# An antibody Fv against the RimO N-terminal domain

The starting design is an antibody Fv that sits across helices and adjoining loops of the N-terminal MTTase domain of RimO, the ribosomal protein uS12 methylthiotransferase of Thermotoga maritima.

Target sequence: MRVGIKVLGCPKNEADCEVLAGVLREGGHEIVFDVKDADVVVLDTCAFIEDAKRESIDEIFSFVDAKDQYGYKLVVKGCLVQRYYEELKKEIPEVDQWIGVADPEEIANAIENGTD

Starting design: VH: EVQLVESGAEVKKPGSSVKVSCKASGDTFNDYAISWVRQAPGQGLEWMGGIIPALDYTNYAQKFQGRVTITADESTSTAYMELSSLRSEDTAVYYCARIARELRSPYTSTIFMDVWGQGTTVTVSS VL: QSALTQPASVSGSLGQSVTISCTGSSSNIGGYGSVSWYQQHPGKAPNLMIYDTTRASGVSNRFSGSKSGNTASLTISGLQAEDEADYYCSSLTRQIRAVFGGGTKLTVL

This is the structural model for those sequences.
Amino acid sequence: MRVGIKVLGCPKNEADCEVLAGVLREGGHEIVFDVKDADVVVLDTCAFIEDAKRESIDEIFSFVDAKDQYGYKLVVKGCLVQRYYEELKKEIPEVDQWIGVADPEEIANAIENGTD
Amino acid sequence: EVQLVESGAEVKKPGSSVKVSCKASGDTFNDYAISWVRQAPGQGLEWMGGIIPALDYTNYAQKFQGRVTITADESTSTAYMELSSLRSEDTAVYYCARIARELRSPYTSTIFMDVWGQGTTVTVSS
Amino acid sequence: QSALTQPASVSGSLGQSVTISCTGSSSNIGGYGSVSWYQQHPGKAPNLMIYDTTRASGVSNRFSGSKSGNTASLTISGLQAEDEADYYCSSLTRQIRAVFGGGTKLTVL
């Protein structure tokens, strides 16, 4: 798969997503930087403060909007999902997978299997 | 069936605030979102803002930013719109409307205002 | 000053067809916004007629919607007296941001 990774918020999320990229490459996937090239877009979210929650939701909707134009599957992960999974899943059904906080290997496995 | 019932008409003085309620009947208050739309006498529809109650996520029209506050109470299935610093130009009928969502494909939804409240007349006069 | 431009009025005779246009831009009708049409009789709340190209529940098949580029259109065929009303187009995004057209008064002759 060609996987695009978009990171919101904090240095921890950036570090975790670098490990995730490595795990995905070892699994035979390609990391891409333009959503035009992606089969899957992984959006890493933050809910540490109210402004970060709003920014994460705004970005989720922006990637939802663009899904039809570019044809990627949208995977949303991280703190926002861990905290608000049931509400997000109900309100934004266009998102293909919701993944909470987990180790990069668990996240890569979930992405490959299509499981929340 | 979903119905939206708004609070009663209000007469207000310039400089005051008004808070209009919108109560959803049936089990669809949290289906997606509530929008607030007003209509001044003889004028068209003007969008004010909206809320996704389950996410506590709001957006406001630029014209009303700083004067309007939209909230929701999921336990009572009620949304609220508060408009502050009222002027005579704020005299209007204020509608709440449910924003519904329909999946069209794995990639997109269409969204629309399918259920409207009866309207609340707010008159601002000195 | 609406971001969506509609004619102020249109008219048609009983049994004829009329088309009401709604022109916006790539940031609304031409973009990701969902387009809807609302009918409003005097003293009443607006009523949803069309969302994208789908008729709302209970709406006569005389009403149809279409879109091309930055312009959406509402067509009403077989005009009846009760079709005389104001008609509004709207664009609504997933961020729940909306804009309405200025409205079109339809007169049935």
């Amino acid at each position: 798969m060609r996987v695009g990774i978009k990171v919101l918020g904090c240095p921890k999320n950036e570090a975790d997503c670098e490990v995730l990229a490595g795990v995905l490459r070892e699994g035979g996937h390609e990391i891409v930087f333009d959503v035009k090239d992606a089969d899957v877009v992984v959006l890493d979210t933050c809910a540490f403060i109210e402004d970060a929650k709003r920014e994460s939701i705004d970005e989720i909707f922006s990637f939802v909007d663009a899904k039809d134009q570019y044809g990627y599957k949208l995977v949303v992960k991280g703190c926002l999902v861990q905290r608000y999974y049931e509400e997000l899943k109900k309100e934004i059904p266009e998102v293909d997978q919701w993944i909470g906080v987990a180790d990069p290997e668990e996240i890569a496995n979930a992405i490959e299997n299509g499981t929340d | 069936e979903v119905q939206l019932v708004e609070s009663g008409a209000e007469v207000k003085k310039p400089g005051s605030s008004v808070k209009v309620s919108c109560k959803a009947s049936g089990d669809t208050f949290n289906d997606y979102a509530i929008s607030w739309v007003r209509q001044a006498p003889g004028q068209g529809l003007e969008w004010m803002g909206g809320i996704i109650p389950a996410l506590d996520y709001t957006n406001y029209a630029q014209k009303f930013q700083g004067r309007v506050t939209i909230t929701a109470d999921e336990s009572t299935s009620t949304a609220y719109m508060e408009l502050s610093s009222l002027r005579s130009e704020d005299t209007a009928v204020y509608y709440c409307a449910r924003i519904a969502r329909e999946l069209r494909s794995p990639y997109t939804s269409t969204i629309f205002m399918d259920v409207w409240g009866q309207g609340t007349t707010v008159t601002v006069s000195s | 000053q609406s971001a969506l431009t509609q004619p102020a009025s249109v008219s048609g005779s009983l049994g004829q067809s009329v088309t009401i246009s709604c022109t916006g831009s790539s940031s609304n009708i031409g973009g990701y916004g969902s387009v809807s049409w609302y009918q409003q009789h005097p003293g009443k709340a607006p009523n949803l007629m069309i969302y994208d190209t789908t008729r709302a529940s209970g709406v006569s098949n005389r009403f149809s919607g279409s879109k091309s580029g930055n312009t959406a259109s509402l067509t009403i065929s077989g005009l009846q007296a009760e079709d005389e009303a104001d008609y509004y187009c709207s664009s609504l995004t997933r961020q729940i941001r909306a804009v309405f057209g200025g409205g079109t008064k339809l007169t049935v002759l």

Every binding outcome here is computed from predicted structures, and nothing is measured. Numbering runs sequentially along each chain and follows no antibody scheme.

In CDR-H2, heavy-chain I52, L55 and Y57 cover a patch that includes target I57, F61, L88 and E91. CDR-H3 reaches target P93 and E94 in a loop, and K67 and D68 on a helix. Light-chain R94 and Q95 also meet target F61, while light-chain Y32 rests on target D65. Each step applies swaps to the incumbent, the best design so far.

## The light-chain edge and its heavy-chain neighbours

Step 1. For heavy-chain L103→R with light-chain Y32→P, the predicted outcome is essentially unchanged affinity. The arginine gains a hydrogen bond to the backbone of target P93 but leaves E94. The proline still touches target D65, without the tyrosine's contacts to A66 and Q69. Gains and losses may cancel, and the start remains the incumbent.

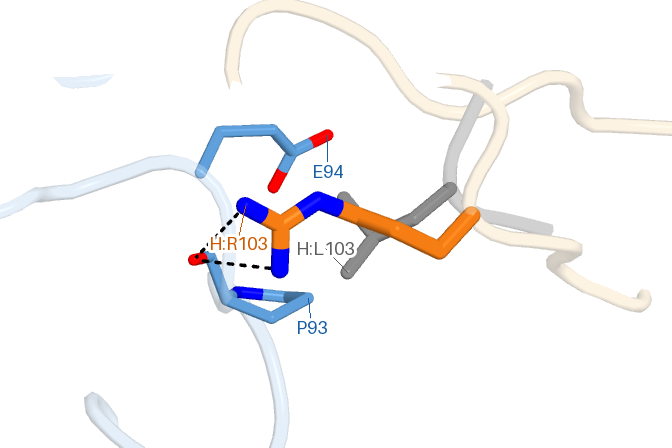
Heavy-chain L103→R beside target P93 and E94, with the old side chain gray, the new one orange and target residues blue. Throughout, dashed lines are the polar contacts of just the one model drawn; some don't hold up in repeat predictions, and the text doesn't count them.

Step 2. In the mutant with heavy-chain Y57→L and Y107→F plus light-chain T93→G and R94→K, predicted binding is greatly diminished. No reliable pose emerges. Leucine cannot make the old hydrogen bond to target D58, but any of the swaps could contribute.

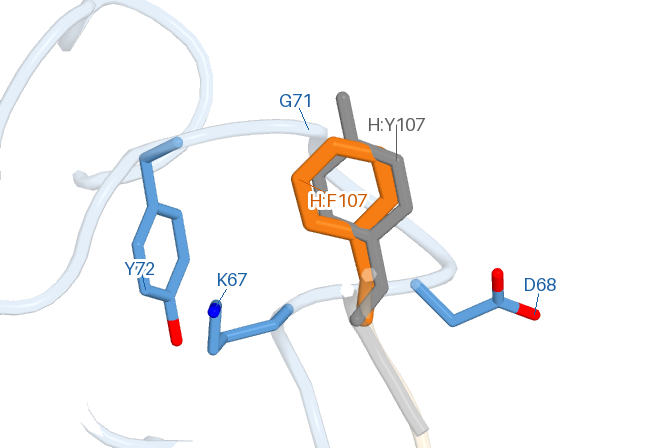
Heavy-chain Y107→F with target K67, D68, G71 and Y72.

Step 3. The light-chain R94→K and Q95→K swaps are about neutral for predicted affinity. Position 94 trades a salt bridge with target E94 for one with D65, and position 95 adds a hydrogen bond to target S62. Both still lie against target F61, whose acidic surroundings seem to offer a cation alternative partners.

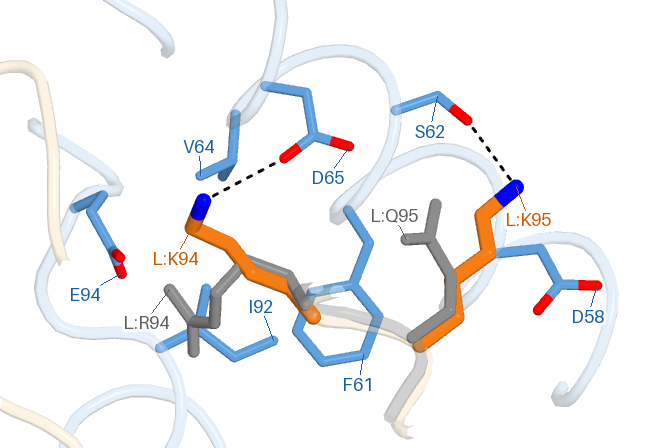
Light-chain R94→K and Q95→K with target F61, S62, D65 and E94.

## CDR-H2 and the surrounding loops

Step 4. With heavy-chain N30→H, L55→Y and Y57→L and light-chain Q95→F in place, the binder is predicted to fall far short of the incumbent. Its placement becomes uncertain. Heavy-chain L55 normally fits against target E87, L88 and E91, where a ring may be too bulky, though Y57→L is again a suspect.

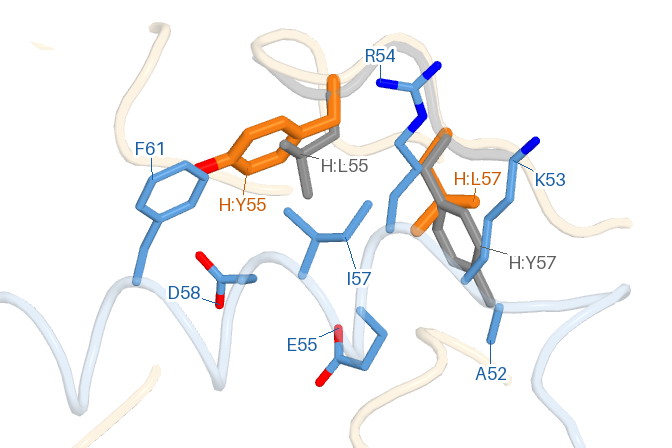
Heavy-chain L55→Y and Y57→L near target K53, I57, D58 and F61, with the old binder overlaid on the new pose.

Step 5. On heavy-chain N30→H and Y107→R, the computed verdict is neutral. The arginine leaves target D68 and forms a salt bridge with D96, while position 30 loses its backbone hydrogen bond to target K90. Tolerance of N30→H here suggests that the previous loss comes from the other swaps.

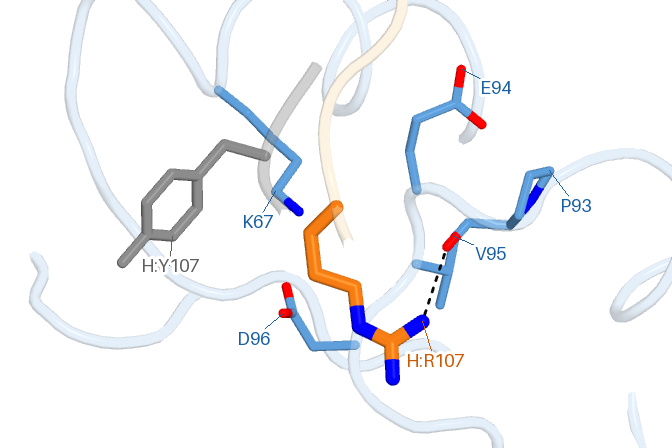
Heavy-chain Y107→R near target K67, P93, E94 and D96, with the old binder overlaid on the new pose.

Step 6. For heavy-chain Y57→L with light-chain Q95→Y, the prediction is a large loss of affinity. Again there is no dependable pose, and Y57→L is the swap common to all three large losses. The heavy-chain tyrosine lies against target R54, I57 and F61 while hydrogen bonding to D58, a double role that leucine probably cannot fill.

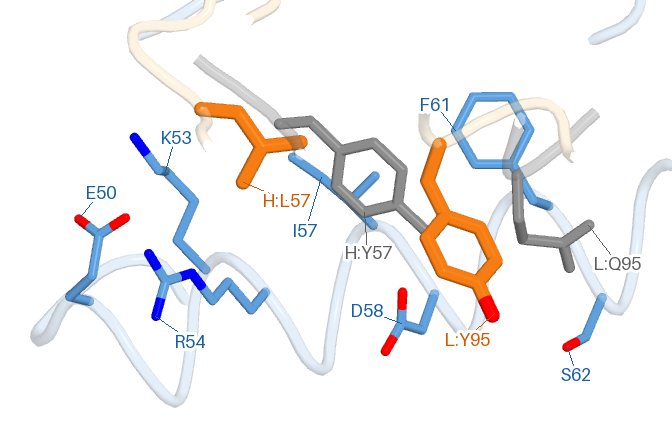
Heavy-chain Y57→L and light-chain Q95→Y with target R54, I57, D58 and F61.

Step 7. In the mutant with heavy-chain D31→N, A54→S and L103→R plus light-chain Y32→P, predicted binding is slightly enhanced, and all four swaps enter the incumbent. The serine adds a hydrogen bond to target E91, and D31→N removes a negative charge near that glutamate. The other two swaps repeat their contacts from step 1, where they are neutral together. That points tentatively to the changes near target E91, without separating them.

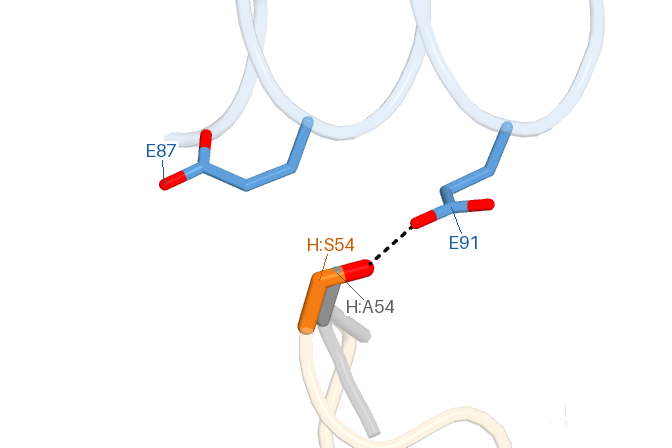
Heavy-chain A54→S with target E87 and E91.

## CDR-H3 and the rim of the interface

Step 8. Heavy-chain A100→R, T108→S and F112→Y with light-chain Q95→F leave predicted affinity about level, so none is kept. The phenylalanine spreads across target D58, F61 and S62, where glutamine meets only F61. Heavy-chain position 108 loses its packing against target D68, and the other two positions have no lasting contact.

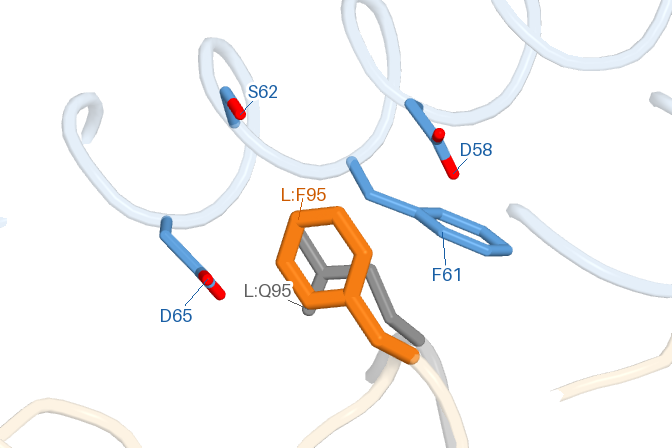
Light-chain Q95→F with target D58, F61, S62 and D65.

Step 9. With heavy-chain T28→N and S105→N in place, the binder is expected to match the incumbent. Neither position holds the target before or after, which probably explains why these polar exchanges matter little.

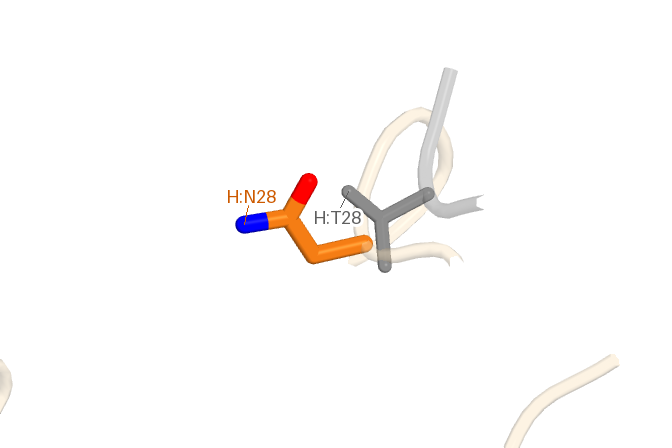
Heavy-chain T28→N, with no target residue near enough to draw.

Step 10. On heavy-chain Y32→R, Y57→V and S109→K plus light-chain P32→H, the computed verdict is a large loss. The binder cannot be placed with confidence. Removing heavy-chain Y57 fits the earlier pattern, although replacing the serine that hydrogen bonds to target E94 may also hurt.

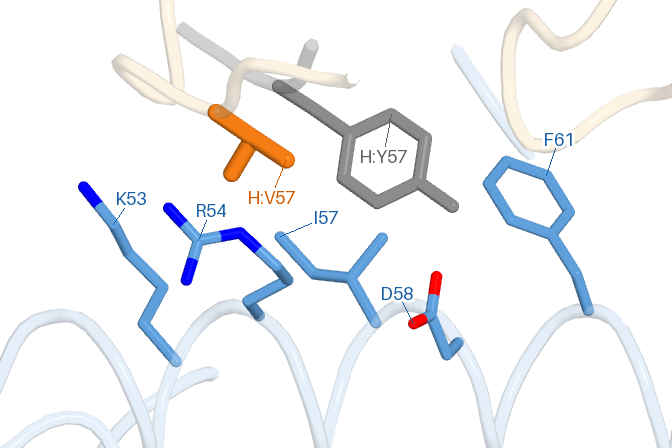
Heavy-chain Y57→V with target R54, I57, D58 and F61.

## Contacts around target E91, P93 and E94

Step 11. For heavy-chain R101→K, R103→W and Y107→K with light-chain R94→V, the predicted outcome is little change in affinity. Heavy-chain K101 forms a salt bridge with target E94, perhaps replacing the one lost from light-chain R94. The valine keeps contact with target F61 and the tryptophan covers target P93 and E94, while heavy-chain K107 only grazes the surface.

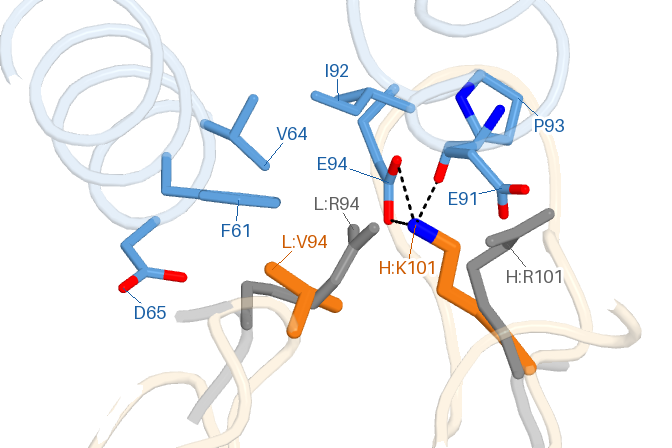
Heavy-chain R101→K and light-chain R94→V with target F61, E91, P93 and E94.

Step 12. In the mutant with heavy-chain I52→L, S54→K, R101→N and P106→R, predicted binding is diminished. The asparagine gives up the arginine's contacts with target K90, E91 and P93. The lysine loses the serine's hydrogen bond to target E91 and brings a positive charge close to target K90. Both changes are plausible costs.

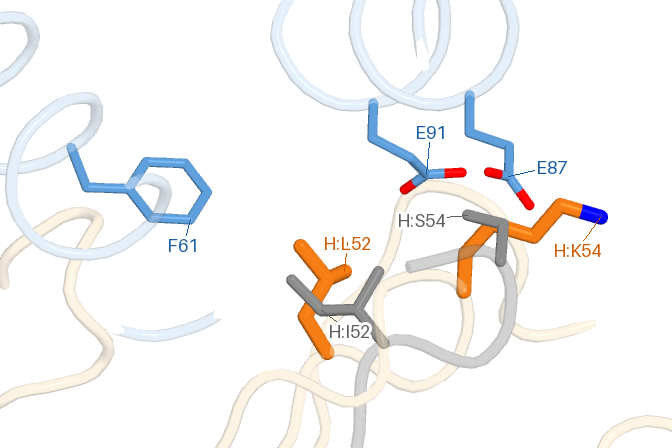
Heavy-chain S54→K and I52→L with target F61, E87 and E91.

Step 13. The heavy-chain S105→N and T108→S swaps are roughly neutral for modelled affinity. Position 105 stays out of contact, and position 108 lets go of target D68, suggesting that the threonine's packing is dispensable.

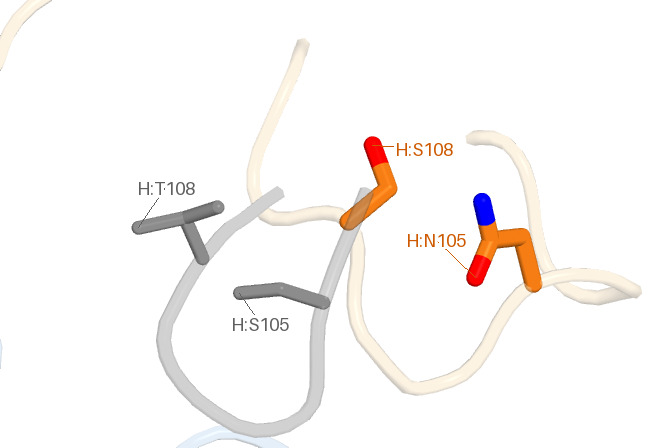
Heavy-chain T108→S and S105→N, with the old binder overlaid on the new pose and no target residue near enough to draw.

Step 14. With heavy-chain S54→A, E102→R and R104→L and light-chain P32→Y in place, the binder is predicted to run level with the incumbent. The alanine touches target E91 without a hydrogen bond, so that bond seems optional. The tyrosine meets target D65 as proline does, and heavy-chain positions 102 and 104 make no stable contact.

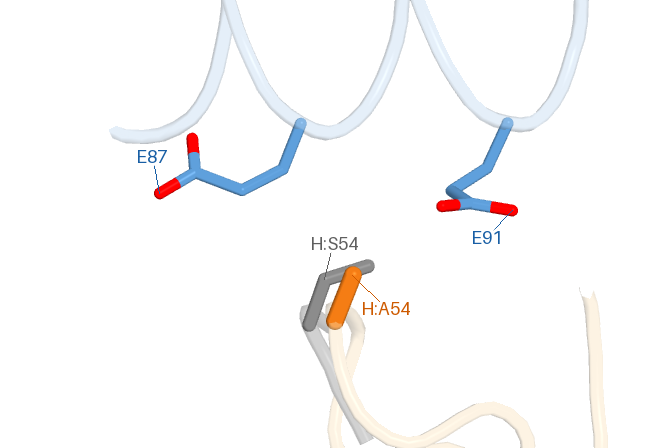
Heavy-chain S54→A with target E87 and E91.

Step 15. On heavy-chain Y32→Q, S54→H, R103→Y and P106→H, the computed verdict is a loss. Positions 54 and 103 keep packing but lose their hydrogen bonds to target E91 and the P93 backbone, and position 32 slips out of contact. Heavy-chain H106 engages target K67 and D96, while other CDR-H3 residues lose packing against target P93 and D68. The loop may be seated less well overall.

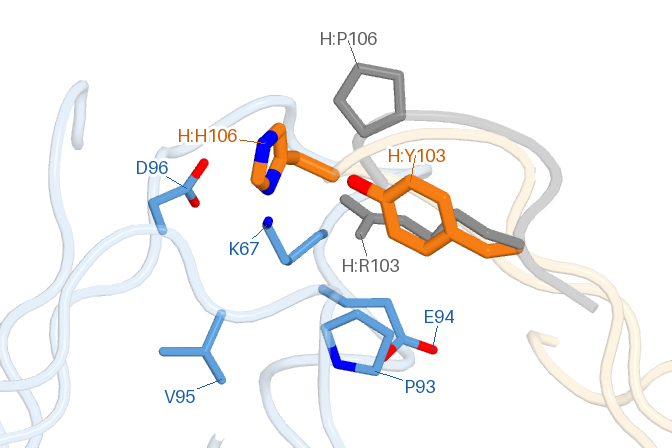
Heavy-chain P106→H and R103→Y with target K67, P93, E94 and D96.

Step 16. For heavy-chain L55→Y, D56→Y and R101→H with light-chain R94→Y, the prediction is a large loss of affinity. No trustworthy pose remains. The swaps remove the arginines that pair with target E91 and E94, and may overcrowd CDR-H2. Here the pose is lost with heavy-chain Y57 intact, which adds suspicion to L55→Y, shared with step 4.

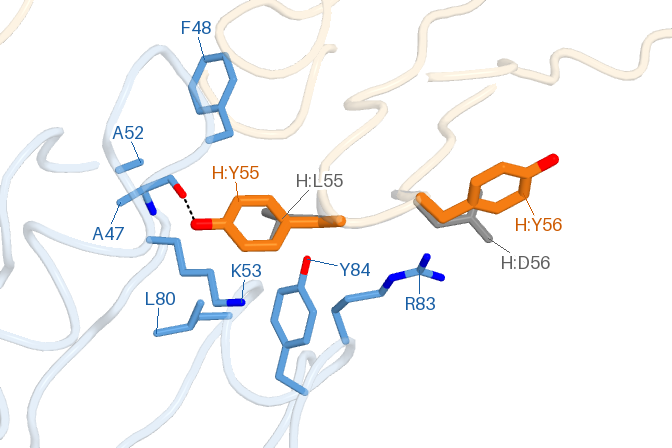
Heavy-chain L55→Y and D56→Y near target F48, K53 and Y84, with the old binder overlaid on the new pose.

## CDR-L3 and CDR-H3 along the target helix and loop

Step 17. In the mutant with heavy-chain Y32→F, R101→I and S105→N plus light-chain Q95→F, predicted binding is enhanced, and this becomes the incumbent. The isoleucine keeps the packing against target P93 while shedding the arginine's polar bonds, which suggests that nonpolar contact suffices there. Light-chain F95 covers target D58, F61 and S62, and heavy-chain F32 only brushes target E91. Q95→F and S105→N also occur in neutral steps, so the credit belongs to the combination.

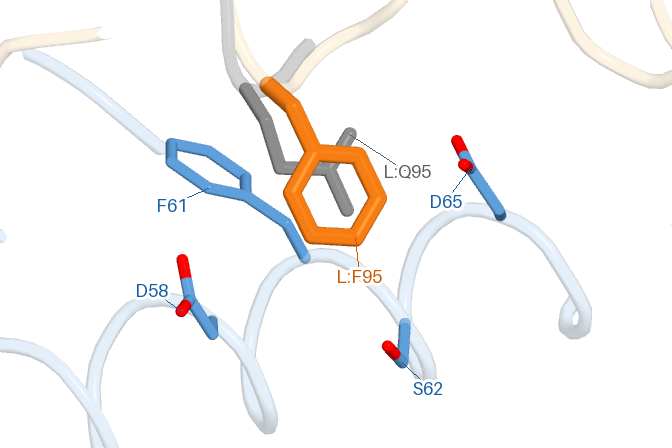
Light-chain Q95→F with target D58, F61, S62 and D65.

Step 18. Heavy-chain S54→A and I101→P with light-chain P32→Y and F95→G reduce predicted affinity. The proline loses target P93, and the glycine has no side chain to lay over target F61. The tyrosine regains a hydrogen bond to target Q69, while the alanine drops one to target E91. Those two reversions are tolerated in step 14, so lost packing is the likelier cause.

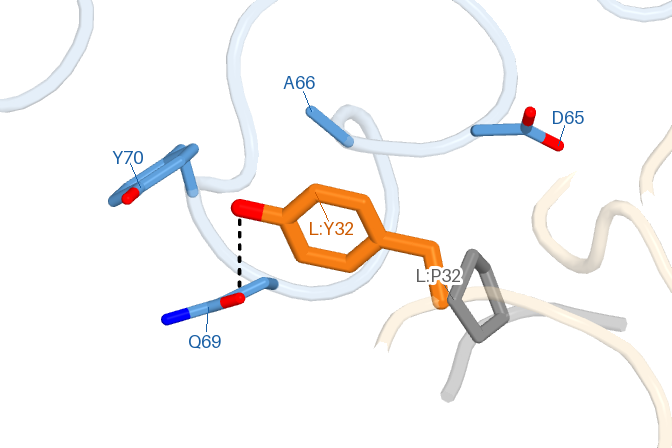
Light-chain P32→Y with target D65, A66, Q69 and Y70.

Step 19. With heavy-chain T108→S and I111→L in place, the binder is predicted to outbind the incumbent slightly, and both swaps are kept. The serine only skims target D68 and E94, and position 111 has no lasting contact in either form. The contacts do not explain this gain.

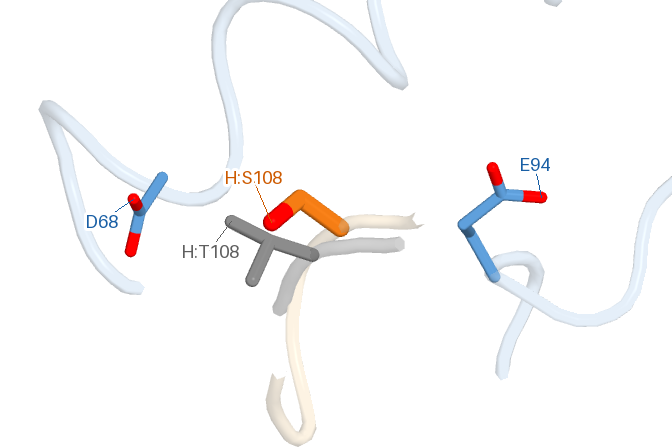
Heavy-chain T108→S with target D68 and E94.

## The whole interface

The step 19 design is the best overall, with a confidently modelled interface and far better predicted binding than the start. It carries heavy-chain D31→N, Y32→F, A54→S, R101→I, L103→R, S105→N, T108→S and I111→L, plus light-chain Y32→P and Q95→F.

Final design: VH: EVQLVESGAEVKKPGSSVKVSCKASGDTFNNFAISWVRQAPGQGLEWMGGIIPSLDYTNYAQKFQGRVTITADESTSTAYMELSSLRSEDTAVYYCARIAIERRNPYSSTLFMDVWGQGTTVTVSS VL: QSALTQPASVSGSLGQSVTISCTGSSSNIGGPGSVSWYQQHPGKAPNLMIYDTTRASGVSNRFSGSKSGNTASLTISGLQAEDEADYYCSSLTRFIRAVFGGGTKLTVL

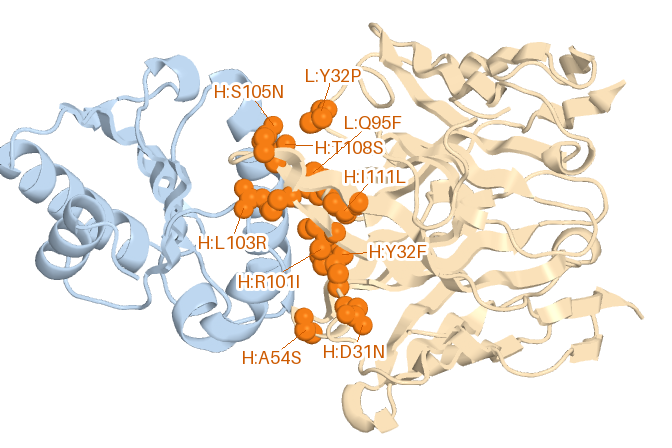
The final complex, with the target pale blue, the binder pale orange and side chains that differ from the start as orange spheres.

The predictions favor a conserved CDR-H2 core. Heavy-chain Y57 supplies a ring for target I57 and F61 and a hydrogen bond to D58, heavy-chain L55 fits against target L88, and a small serine or alanine at heavy-chain 54 sits by target E91. Around that core, they favor light-chain F95 over target F61 and a side chain at heavy-chain 101 that reaches target P93, with isoleucine in the best design. Light-chain 94 and heavy-chain 103 and 107 accept more varied chemistry, and rearranged salt bridges bring no clear predicted gain.

Because the swaps come in groups, each preference is an inference. With that limit, the predictions argue against replacing heavy-chain Y57 with an aliphatic residue, putting bulky side chains at heavy-chain 54 to 56, or stripping away the packing on target F61 and P93.